# Side-chain recognition between an antibody Fv and a DUF4258 protein

The target was a DUF4258 domain-containing protein from the DPANN group of archaea, or possibly one domain of it. Its binding site spanned several strands, their adjoining loops and a helix near the C-terminus.

Target sequence: MDLEKLKKRLSAYKKEDIIFTTHTKIRALARNMNLEEVRNNIINPEKLVFYREQKAENVDEEKYECYFAYSENHCHEYVLVLNRKIIIVTIIDINRNWQKIIQGLKK

Starting Fv sequence: VH: QVQLVQSGAEVKKPGASVKVSCKASGYIPFLVFMHWVRQAPGQGLEWVGWIHFNAGTSFYAQKFRGRVTMTRDTSISTAYMELSRLRSDDTAVYYCARRELDDNNNEQVYWGRGTLVTVSS VL: QAVLTQPPSVSGAPGQRVTISCTGSSSNIGGGFDVHWYQQLPGTAPKLLIYGDDERASGVPDRFSGSKSGTSASLAITGLQAEDEADYYCQSHDSSTYEDVFGGGTQLTVL

Predicted complex (target, then binder):
């Protein structure tokens, strides 16, 4: 798989390159997610264990649905749009066995 | 059926290191966590950490950080746990455990039989 | 001390109902993380009984049930049988340490 390629790609970005939309920022704060932690997970992507590419709207963008593992029963899911910056368009804190979600995606 | 086969019992002196192996048999490995859990004689279960086979990422309980290293070899479906600077209170049975979904999306946890590590002075 | 608190022992007569509590905090059970229960017979590895708070693992009789409320979880065993004599552990995830955590264990005696 290309997991190591994506990790290398993400780690080339700097913290200030990570942009929350207003909607995503409000949603993250409402769920008590630490925005600095989210930025750190992206540029230091040791916890990234699975991703799925999605169709981006623009030809010069790439879109990835990414899963960052804290445990089998805890992960962060981010949808990232990569260009010069990274825009976070979806952010979810999953507090249950999230492997069922990934297994369903492969089917 | 998944079976986890662990390496044999070890007797060590304080200050030494031990490396325990856990081989999954029967089915090819997929993207899962392998946990290590220990149990001192007459005591409860204590979580040591996990390693993710696909990513190679690991995370350890604070108590073991700096002394434990978890690795894996995906080509032989084997996880390893190495514990260094052993002390007598590291005497325990060390289990590997692996959570999976069965064909009906029900969860199952497979445990190895355990590896007794005895640390005596 | 264990992060999750269980009574050290419980007992019951054959046919009776017993419960085993598992008390955590807002960073684990109270944060909505799944609670799993394991049975450990003497001299053996643990065996999964309950996952995801209340789902029975394959082959586990329906006299075993789990529940969760607030910061606590409970394992109930009805129709108590001699073979239920074992140690029982709860497990969850703690978001303050990012560790998986076990309860201290409960020894069930069948009288």
């Amino acid at each position: 798989m290309d997991l190591e390629k994506l990790k290398k790609r993400l780690s080339a970005y700097k913290k200030e390159d990570i942009i929350f939309t207003t909607h995503t920022k409000i949603r993250a704060l409402a769920r008590n997610m630490n925005l600095e932690e989210v930025r750190n997970n992206i540029i230091n992507p040791e916890k990234l264990v699975f991703y799925r590419e999605q169709k981006a709207e623009n030809v010069d963008e790439e879109k990835y649905e990414c899963y960052f593992a804290y445990s089998e029963n805890h992960c962060h899911e981010y949808v990232l749009v990569l260009n010069r910056k990274i825009i976070i368009v979806t952010i979810i804190d999953i507090n249950r066995n999230w492997q069922k979600i990934i297994q369903g995606l492969k089917k | 059926q998944v079976q986890l086969v662990q390496s044999g019992a070890e007797v060590k002196k304080p200050g030494a290191s031990v490396k325990v192996s856990c081989k999954a048999s029967g089915y090819i490995p997929f993207l899962v966590f392998m946990h290590w859990v220990r149990q001192a004689p007459g005591q409860g279960l204590e979580w040591v950490g996990w390693i993710h086979f696909n990513a190679g990422t690991s995370f350890y309980a604070q108590k073991f950080r700096g002394r434990v290293t978890m690795t894996r070899d995906t080509s032989i479906s084997t996880a390893y746990m190495e514990l260094s600077r052993l002390r007598s209170d590291d005497t325990a049975v060390y289990y590997c455990a692996r959570r999976e979904l069965d064909d009906n999306n029900n969860e199952q946890v497979y445990w190895g039989r355990g590896t007794l590590v005895t640390v005596s002075s | 001390q264990a992060v999750l608190t269980q009574p050290p022992s419980v007992s019951g007569a054959p046919g009776q109902r017993v419960t085993i509590s598992c008390t955590g905090s807002s960073s684990n059970i109270g944060g909505g993380f799944d609670v799993h229960w394991y049975q450990q017979l003497p001299g053996t590895a643990p065996k999964l009984l309950i996952y995801g708070d209340d789902e029975r693992a394959s082959g586990v009789p329906d006299r075993f049930s789990g529940s969760k409320s607030g910061t606590s979880a409970s394992l109930a065993i009805t129709g108590l049988q001699a073979e239920d004599e074992a140690d029982y552990y709860c497990q969850s995830h703690d978001s303050s340490t990012y560790e998986d955590v076990f309860g201290g264990g409960t020894q069930l005696t069948v009288l």

Binder residues are marked HC or LC for the heavy or light chain, and unmarked residues belong to the target. Numbering is sequential along each chain. All structures and binding outcomes here came from prediction, and none was measured.

In the starting model, HC His35 and HC Arg99 engaged Glu72, HC Phe33 lay between that residue's loop and Trp98, and HC His52 and HC Ala55 rested against Val49. Each variant was built on and compared with the incumbent, the best design up to that point.

## The Glu72 loop and the Val49 patch

Compared with the starting design, the combination of HC F33K, HC H52L and LC Y51W was predicted to reduce affinity greatly. HC Phe33 had touched Ala69, Ser71, Glu72, Trp98 and Gln99, HC His52 had met Val49, and LC Tyr51 had only grazed Lys100. The variant could not be placed reliably. Exchanging a well-surrounded ring for a charge was a plausible cause, although no substitution was tested alone.

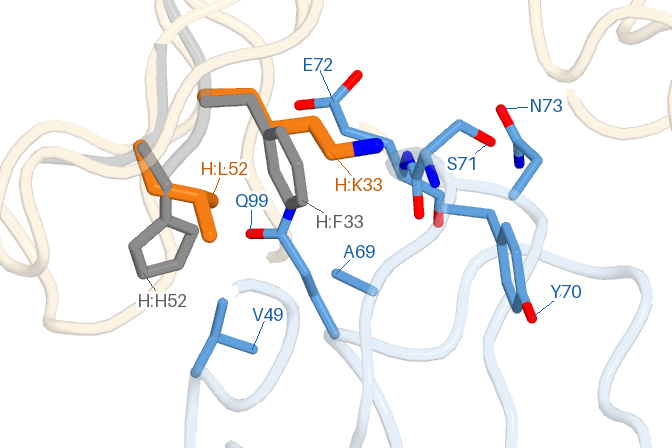
HC F33K and HC H52L overlaid on the incumbent's pose near Val49, Glu72 and Gln99, with old side chains gray, new ones orange and target residues blue. Only one of the repeated predictions is pictured each time, with dashes for its possible hydrogen bonds; the text goes by what most predictions agree on, which may be fewer bonds.

With HC F30E, HC T57H and HC R99K, the binder was predicted to hold the target more firmly. HC Phe30 had made no steady contact, whereas the glutamate lay against Phe50 and formed a salt bridge with Lys106. HC His57 packed against Glu46 and Lys47 in place of threonine's hydrogen bond to the Glu46 backbone, and HC Lys99 kept the salt bridge to Glu72. The new charge pair may have helped, but the credit could not be divided. All three substitutions entered the incumbent.

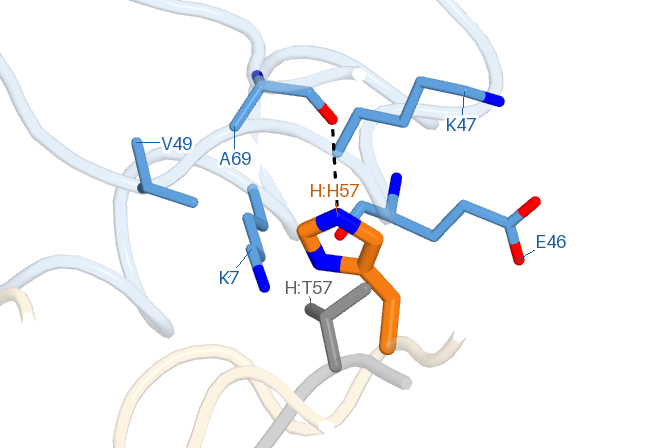
HC T57H beside Glu46, Lys47 and Val49.

The binder next received HC H35R, HC A55D and HC K99H, and the predicted outcome was a steep decline in binding. No dependable model of the complex emerged. The substitutions replaced both polar heavy-chain partners of Glu72 and put a carboxylate where alanine had touched the hydrophobic Val49. Either disturbance could have been costly.

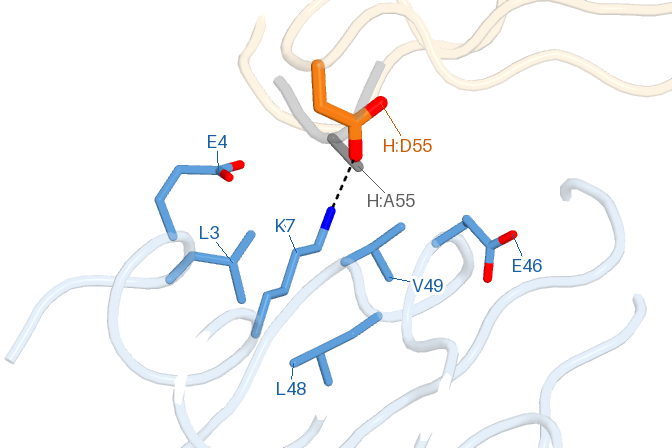
HC A55D with Lys7, Glu46 and Val49.

The HC A55M variant, modelled with the target, was seemingly a weaker binder. Alanine had rested on Val49, and with methionine the binding geometry became uncertain. Since methionine is also nonpolar, the result suggested limited room at this position.

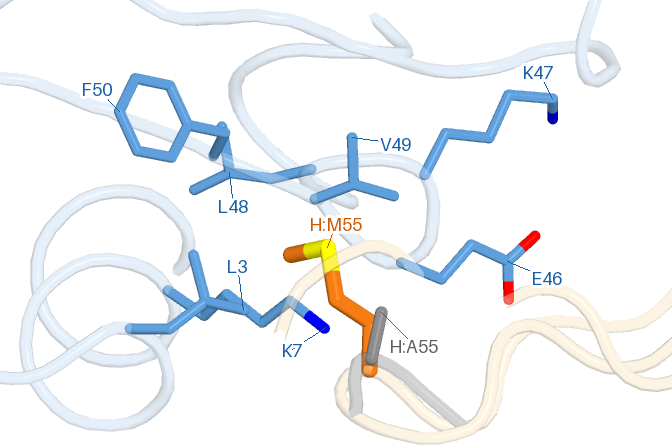
HC A55M overlaid on the incumbent's pose near Leu3, Lys7 and Val49.

Together, HC H52F, HC D102G and HC E107D were predicted to be detrimental to binding relative to the incumbent. HC Phe52 still met Val49, and HC Asp107 formed a salt bridge with Lys100 where glutamate had only brushed Asn97. However, HC Gly102 lacked the earlier backbone hydrogen bond to Gln103, and packing by HC His57 and HC Lys99 was lost. Glycine may have loosened the third heavy-chain loop, though its effect was not isolated.

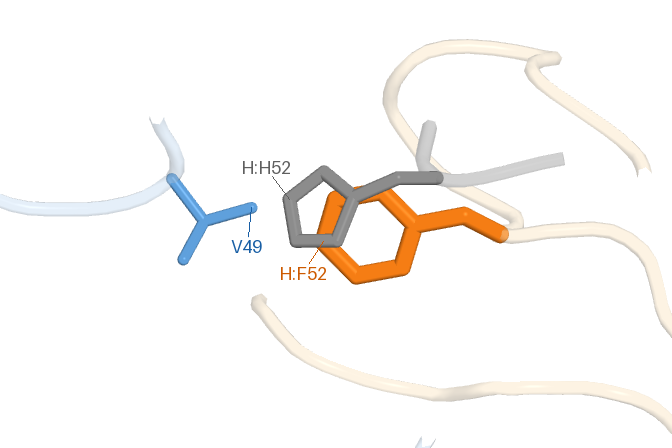
HC H52F next to Val49.

## The surface around Tyr70 and Ser71

Benchmarked against the incumbent, HC W50Y ranked about equally for predicted binding and was not retained. Tryptophan had covered Tyr70 and Ser71, while tyrosine packed against Tyr70 and hydrogen-bonded to its backbone. New light-chain hydrogen bonds to Glu37, Asn73 and His74 may have offset the loss of the Glu72 salt bridge and of bonds to Gln103.

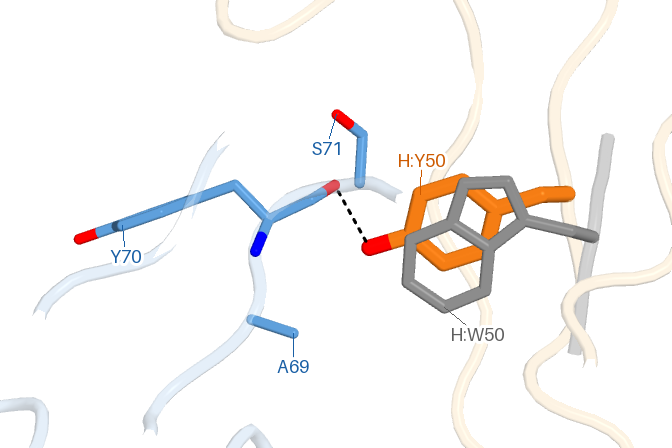
HC W50Y beside Ala69, Tyr70 and Ser71.

HC W50M, compared with the incumbent, was predicted to enhance affinity and was carried forward. Methionine kept only the contact with Ser71, but HC Phe59 now settled against Tyr70 and Lys47. The gain came despite loss of the salt bridge between HC Lys99 and Glu72. A flexible nonpolar chain perhaps let its neighbours fit better than either aromatic ring had.

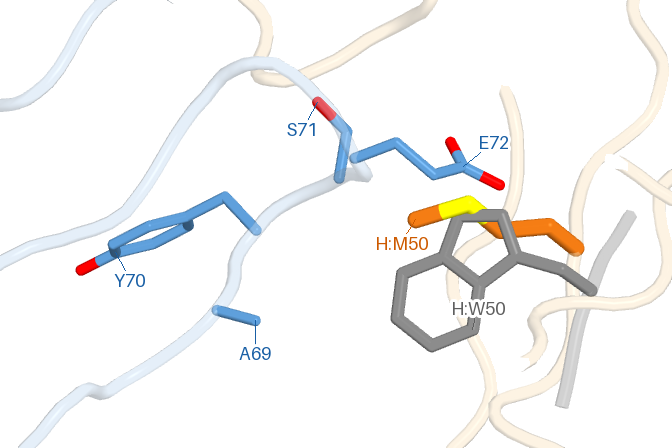
HC W50M with Tyr70, Ser71 and Glu72.

With HC F33W, LC Y51N and LC H93T, the binder was expected to hold the target less firmly. HC Trp33 kept phenylalanine's contacts with Glu72 and Trp98, added Ala69 and Ser71, and hydrogen-bonded to Gln99. LC Asn51 lost a marginal contact with Lys100, and LC Thr93 bonded to Asn73, giving up histidine's packing and hydrogen bond with His74. Broader contact at one position thus did not ensure a better interface overall.

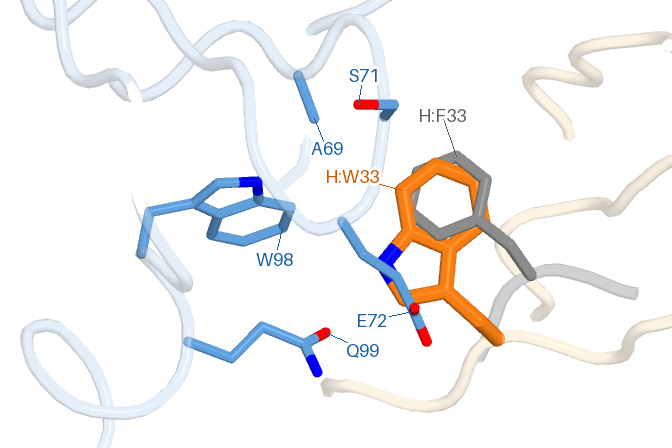
HC F33W among Ala69, Ser71, Glu72, Trp98 and Gln99.

## The acidic residues Glu46 and Glu72

Another variant introduced HC H57R, LC H36L and LC Y98T, and the computed outcome was a decline in binding. HC Arg57 turned a hydrogen bond with Glu46 into a salt bridge but brought positive charge close to Lys47. LC Leu36 lost a faint contact with Asn73. LC Thr98 still touched Tyr70 but lacked tyrosine's reach to His74 and Glu37, and the bond from LC His93 to His74 also disappeared. Both repulsion and poorer coverage of His74 could have contributed.

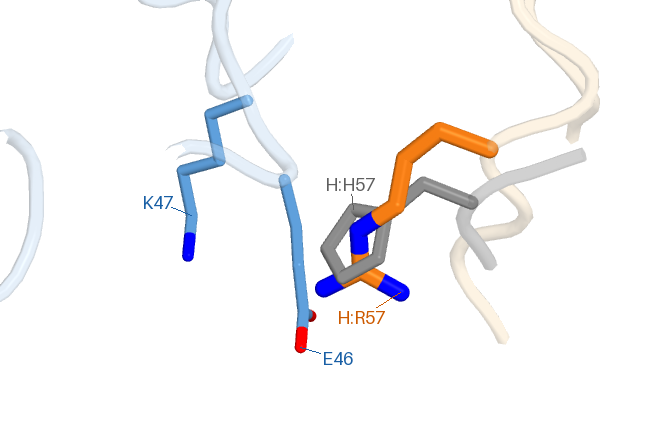
HC H57R beside Glu46 and Lys47.

Modelled in complex with the target, the HC K99T variant appeared to be a much weaker binder. Lysine had lain against Glu72, which threonine scarcely reached. Small packing gains elsewhere did not compensate. This single substitution pointed to a need for length, positive charge or both near the acidic loop.

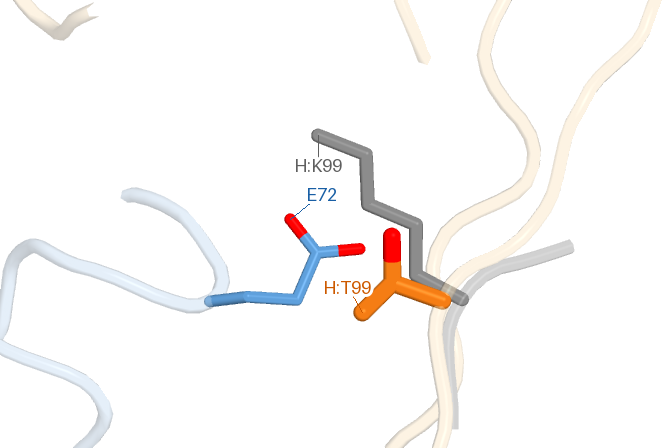
HC K99T next to Glu72.

## The Trp98 helix and its neighbouring loops

Relative to the incumbent, HC L31W, HC H35N and LC H36Q were together predicted to be severely detrimental to binding. HC Leu31 had nestled against Trp98, Gln99 and Ile102, HC His35 had hydrogen-bonded to Glu72, and LC His36 had skimmed Asn73. The new complex was too uncertain to interpret, leaving crowding at the helix and a lost bond to Glu72 as conjectures.

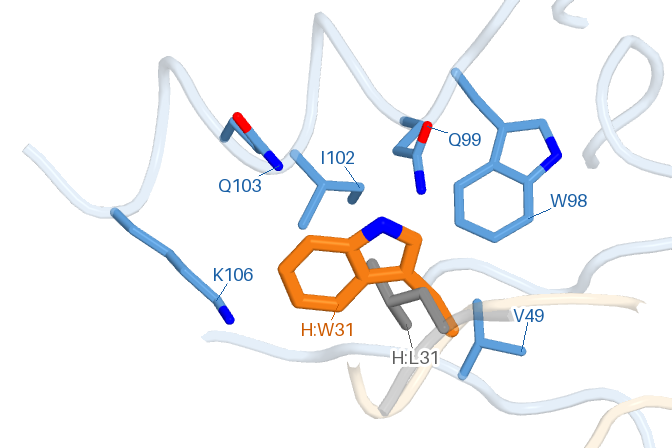
HC L31W with Trp98, Gln99, Ile102 and Gln103.

Set against the incumbent, the variant bearing HC F33Y, LC G31N and LC H93L ranked far lower for predicted binding. Previously, HC Phe33 had contacted Glu72 and Trp98, the LC Gly31 backbone had bonded to Asn95, and LC His93 had bonded to His74. Leucine's side chain could not supply that last bond, and the added hydroxyl or the loss of glycine might have strained the fit. No trustworthy pose was available to distinguish these explanations.

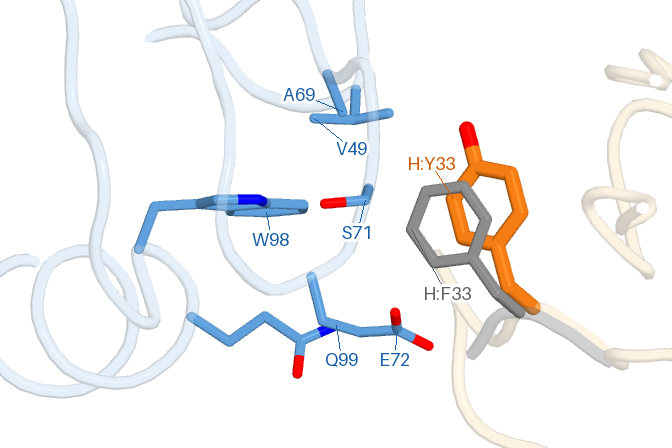
HC F33Y overlaid on the incumbent's pose near Ser71, Glu72 and Trp98.

The set of HC L31S, HC H57T and HC K99R was predicted to enhance affinity greatly over the incumbent, and all three were kept. The binder shifted on the target. Where leucine had packed along the helix and bonded to Gln99 through its backbone, HC Ser31 touched Phe50 and Ile102, hydrogen-bonded to Gln99 and made a backbone bond to Gln103. The HC Val32 backbone also engaged Gln99. HC Thr57 regained its bond to the Glu46 backbone, while HC Arg99 only brushed Glu72, Asn97 and Gln103. The small serine may have permitted the new arrangement, but its effect was inseparable from the two returns to starting residues.

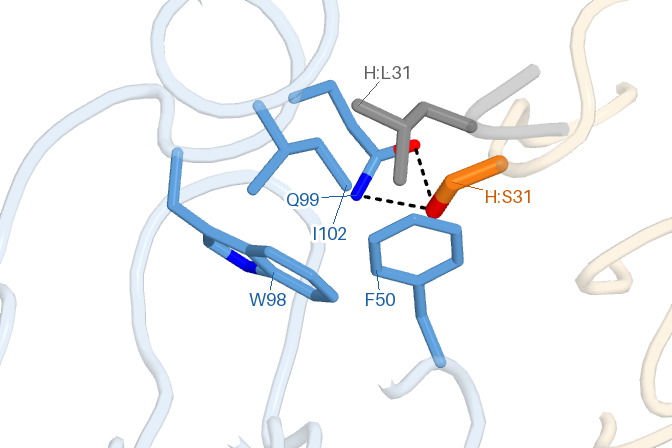
HC L31S near Phe50, Trp98, Gln99 and Ile102, with the previous binder overlaid on the variant's pose.

With HC R99T, the binder was predicted to hold the target far less firmly. No reliable pose remained, a loss that arginine's light contacts did not explain. Threonine had now fared badly in place of both lysine and arginine, suggesting that a long basic residue either complemented Glu72 at a distance or supported the binder's own loop.

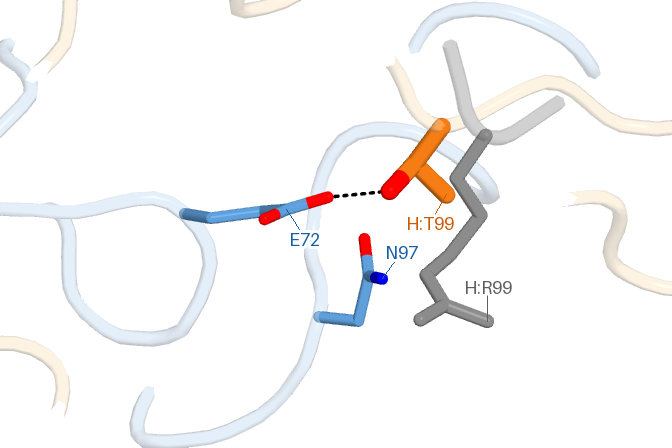
HC R99T with Glu72 and Asn97.

The substitution LC D34E left predicted binding essentially unchanged. Aspartate and glutamate each formed a salt bridge with Lys100, and the variant added packing between HC Leu101 and Gln103. The charge pair apparently tolerated an extra methylene group, and the incumbent stayed in place.

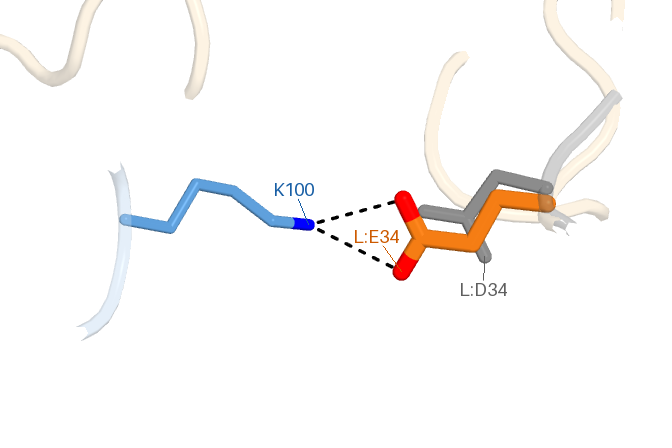
LC D34E beside Lys100.

## The interface as a whole

The best design carried HC F30E, HC L31S and HC W50M, with the light chain unchanged. It ranked far above the start in predicted binding, and its interface was modelled with confidence.

Its sequence: VH: QVQLVQSGAEVKKPGASVKVSCKASGYIPESVFMHWVRQAPGQGLEWVGMIHFNAGTSFYAQKFRGRVTMTRDTSISTAYMELSRLRSDDTAVYYCARRELDDNNNEQVYWGRGTLVTVSS VL: QAVLTQPPSVSGAPGQRVTISCTGSSSNIGGGFDVHWYQQLPGTAPKLLIYGDDERASGVPDRFSGSKSGTSASLAITGLQAEDEADYYCQSHDSSTYEDVFGGGTQLTVL

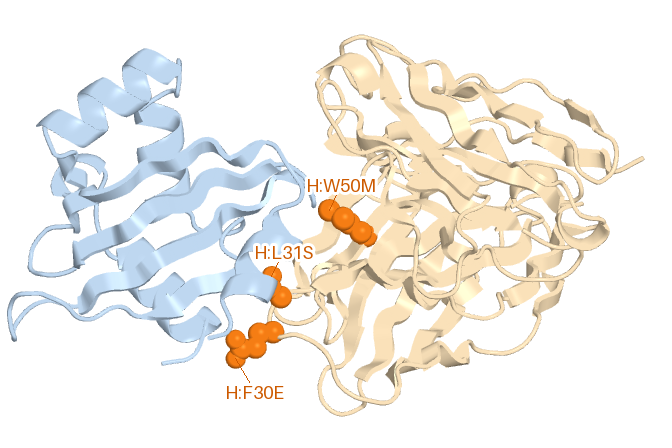
The whole final complex, with the target pale blue, the binder pale orange and side chains that differ from the start as orange spheres.

The predictions favored a binder that spanned the Glu72 loop and the Trp98 helix. At its centre were the aromatic HC Phe33, the hydrogen-bonding HC His35 and a long basic residue at HC position 99. Along the helix, the preferred design offered the small polar HC Ser31 to Gln99 and Gln103, and acids at HC position 107 and LC position 34 to Lys100. HC Glu30 rested on Phe50, while LC His93 and LC Tyr98 supplied polar rings to the stretch from Tyr70 to His74.

Single substitutions gave the firmest guidance: the predictions favored flexible methionine over an aromatic ring at HC position 50 and compact alanine over methionine at HC position 55, accepted either acid at LC position 34, and strongly disfavored threonine at HC position 99. They also argued against replacing HC Phe33, HC His35 or LC His93, although that evidence came only from combined substitutions.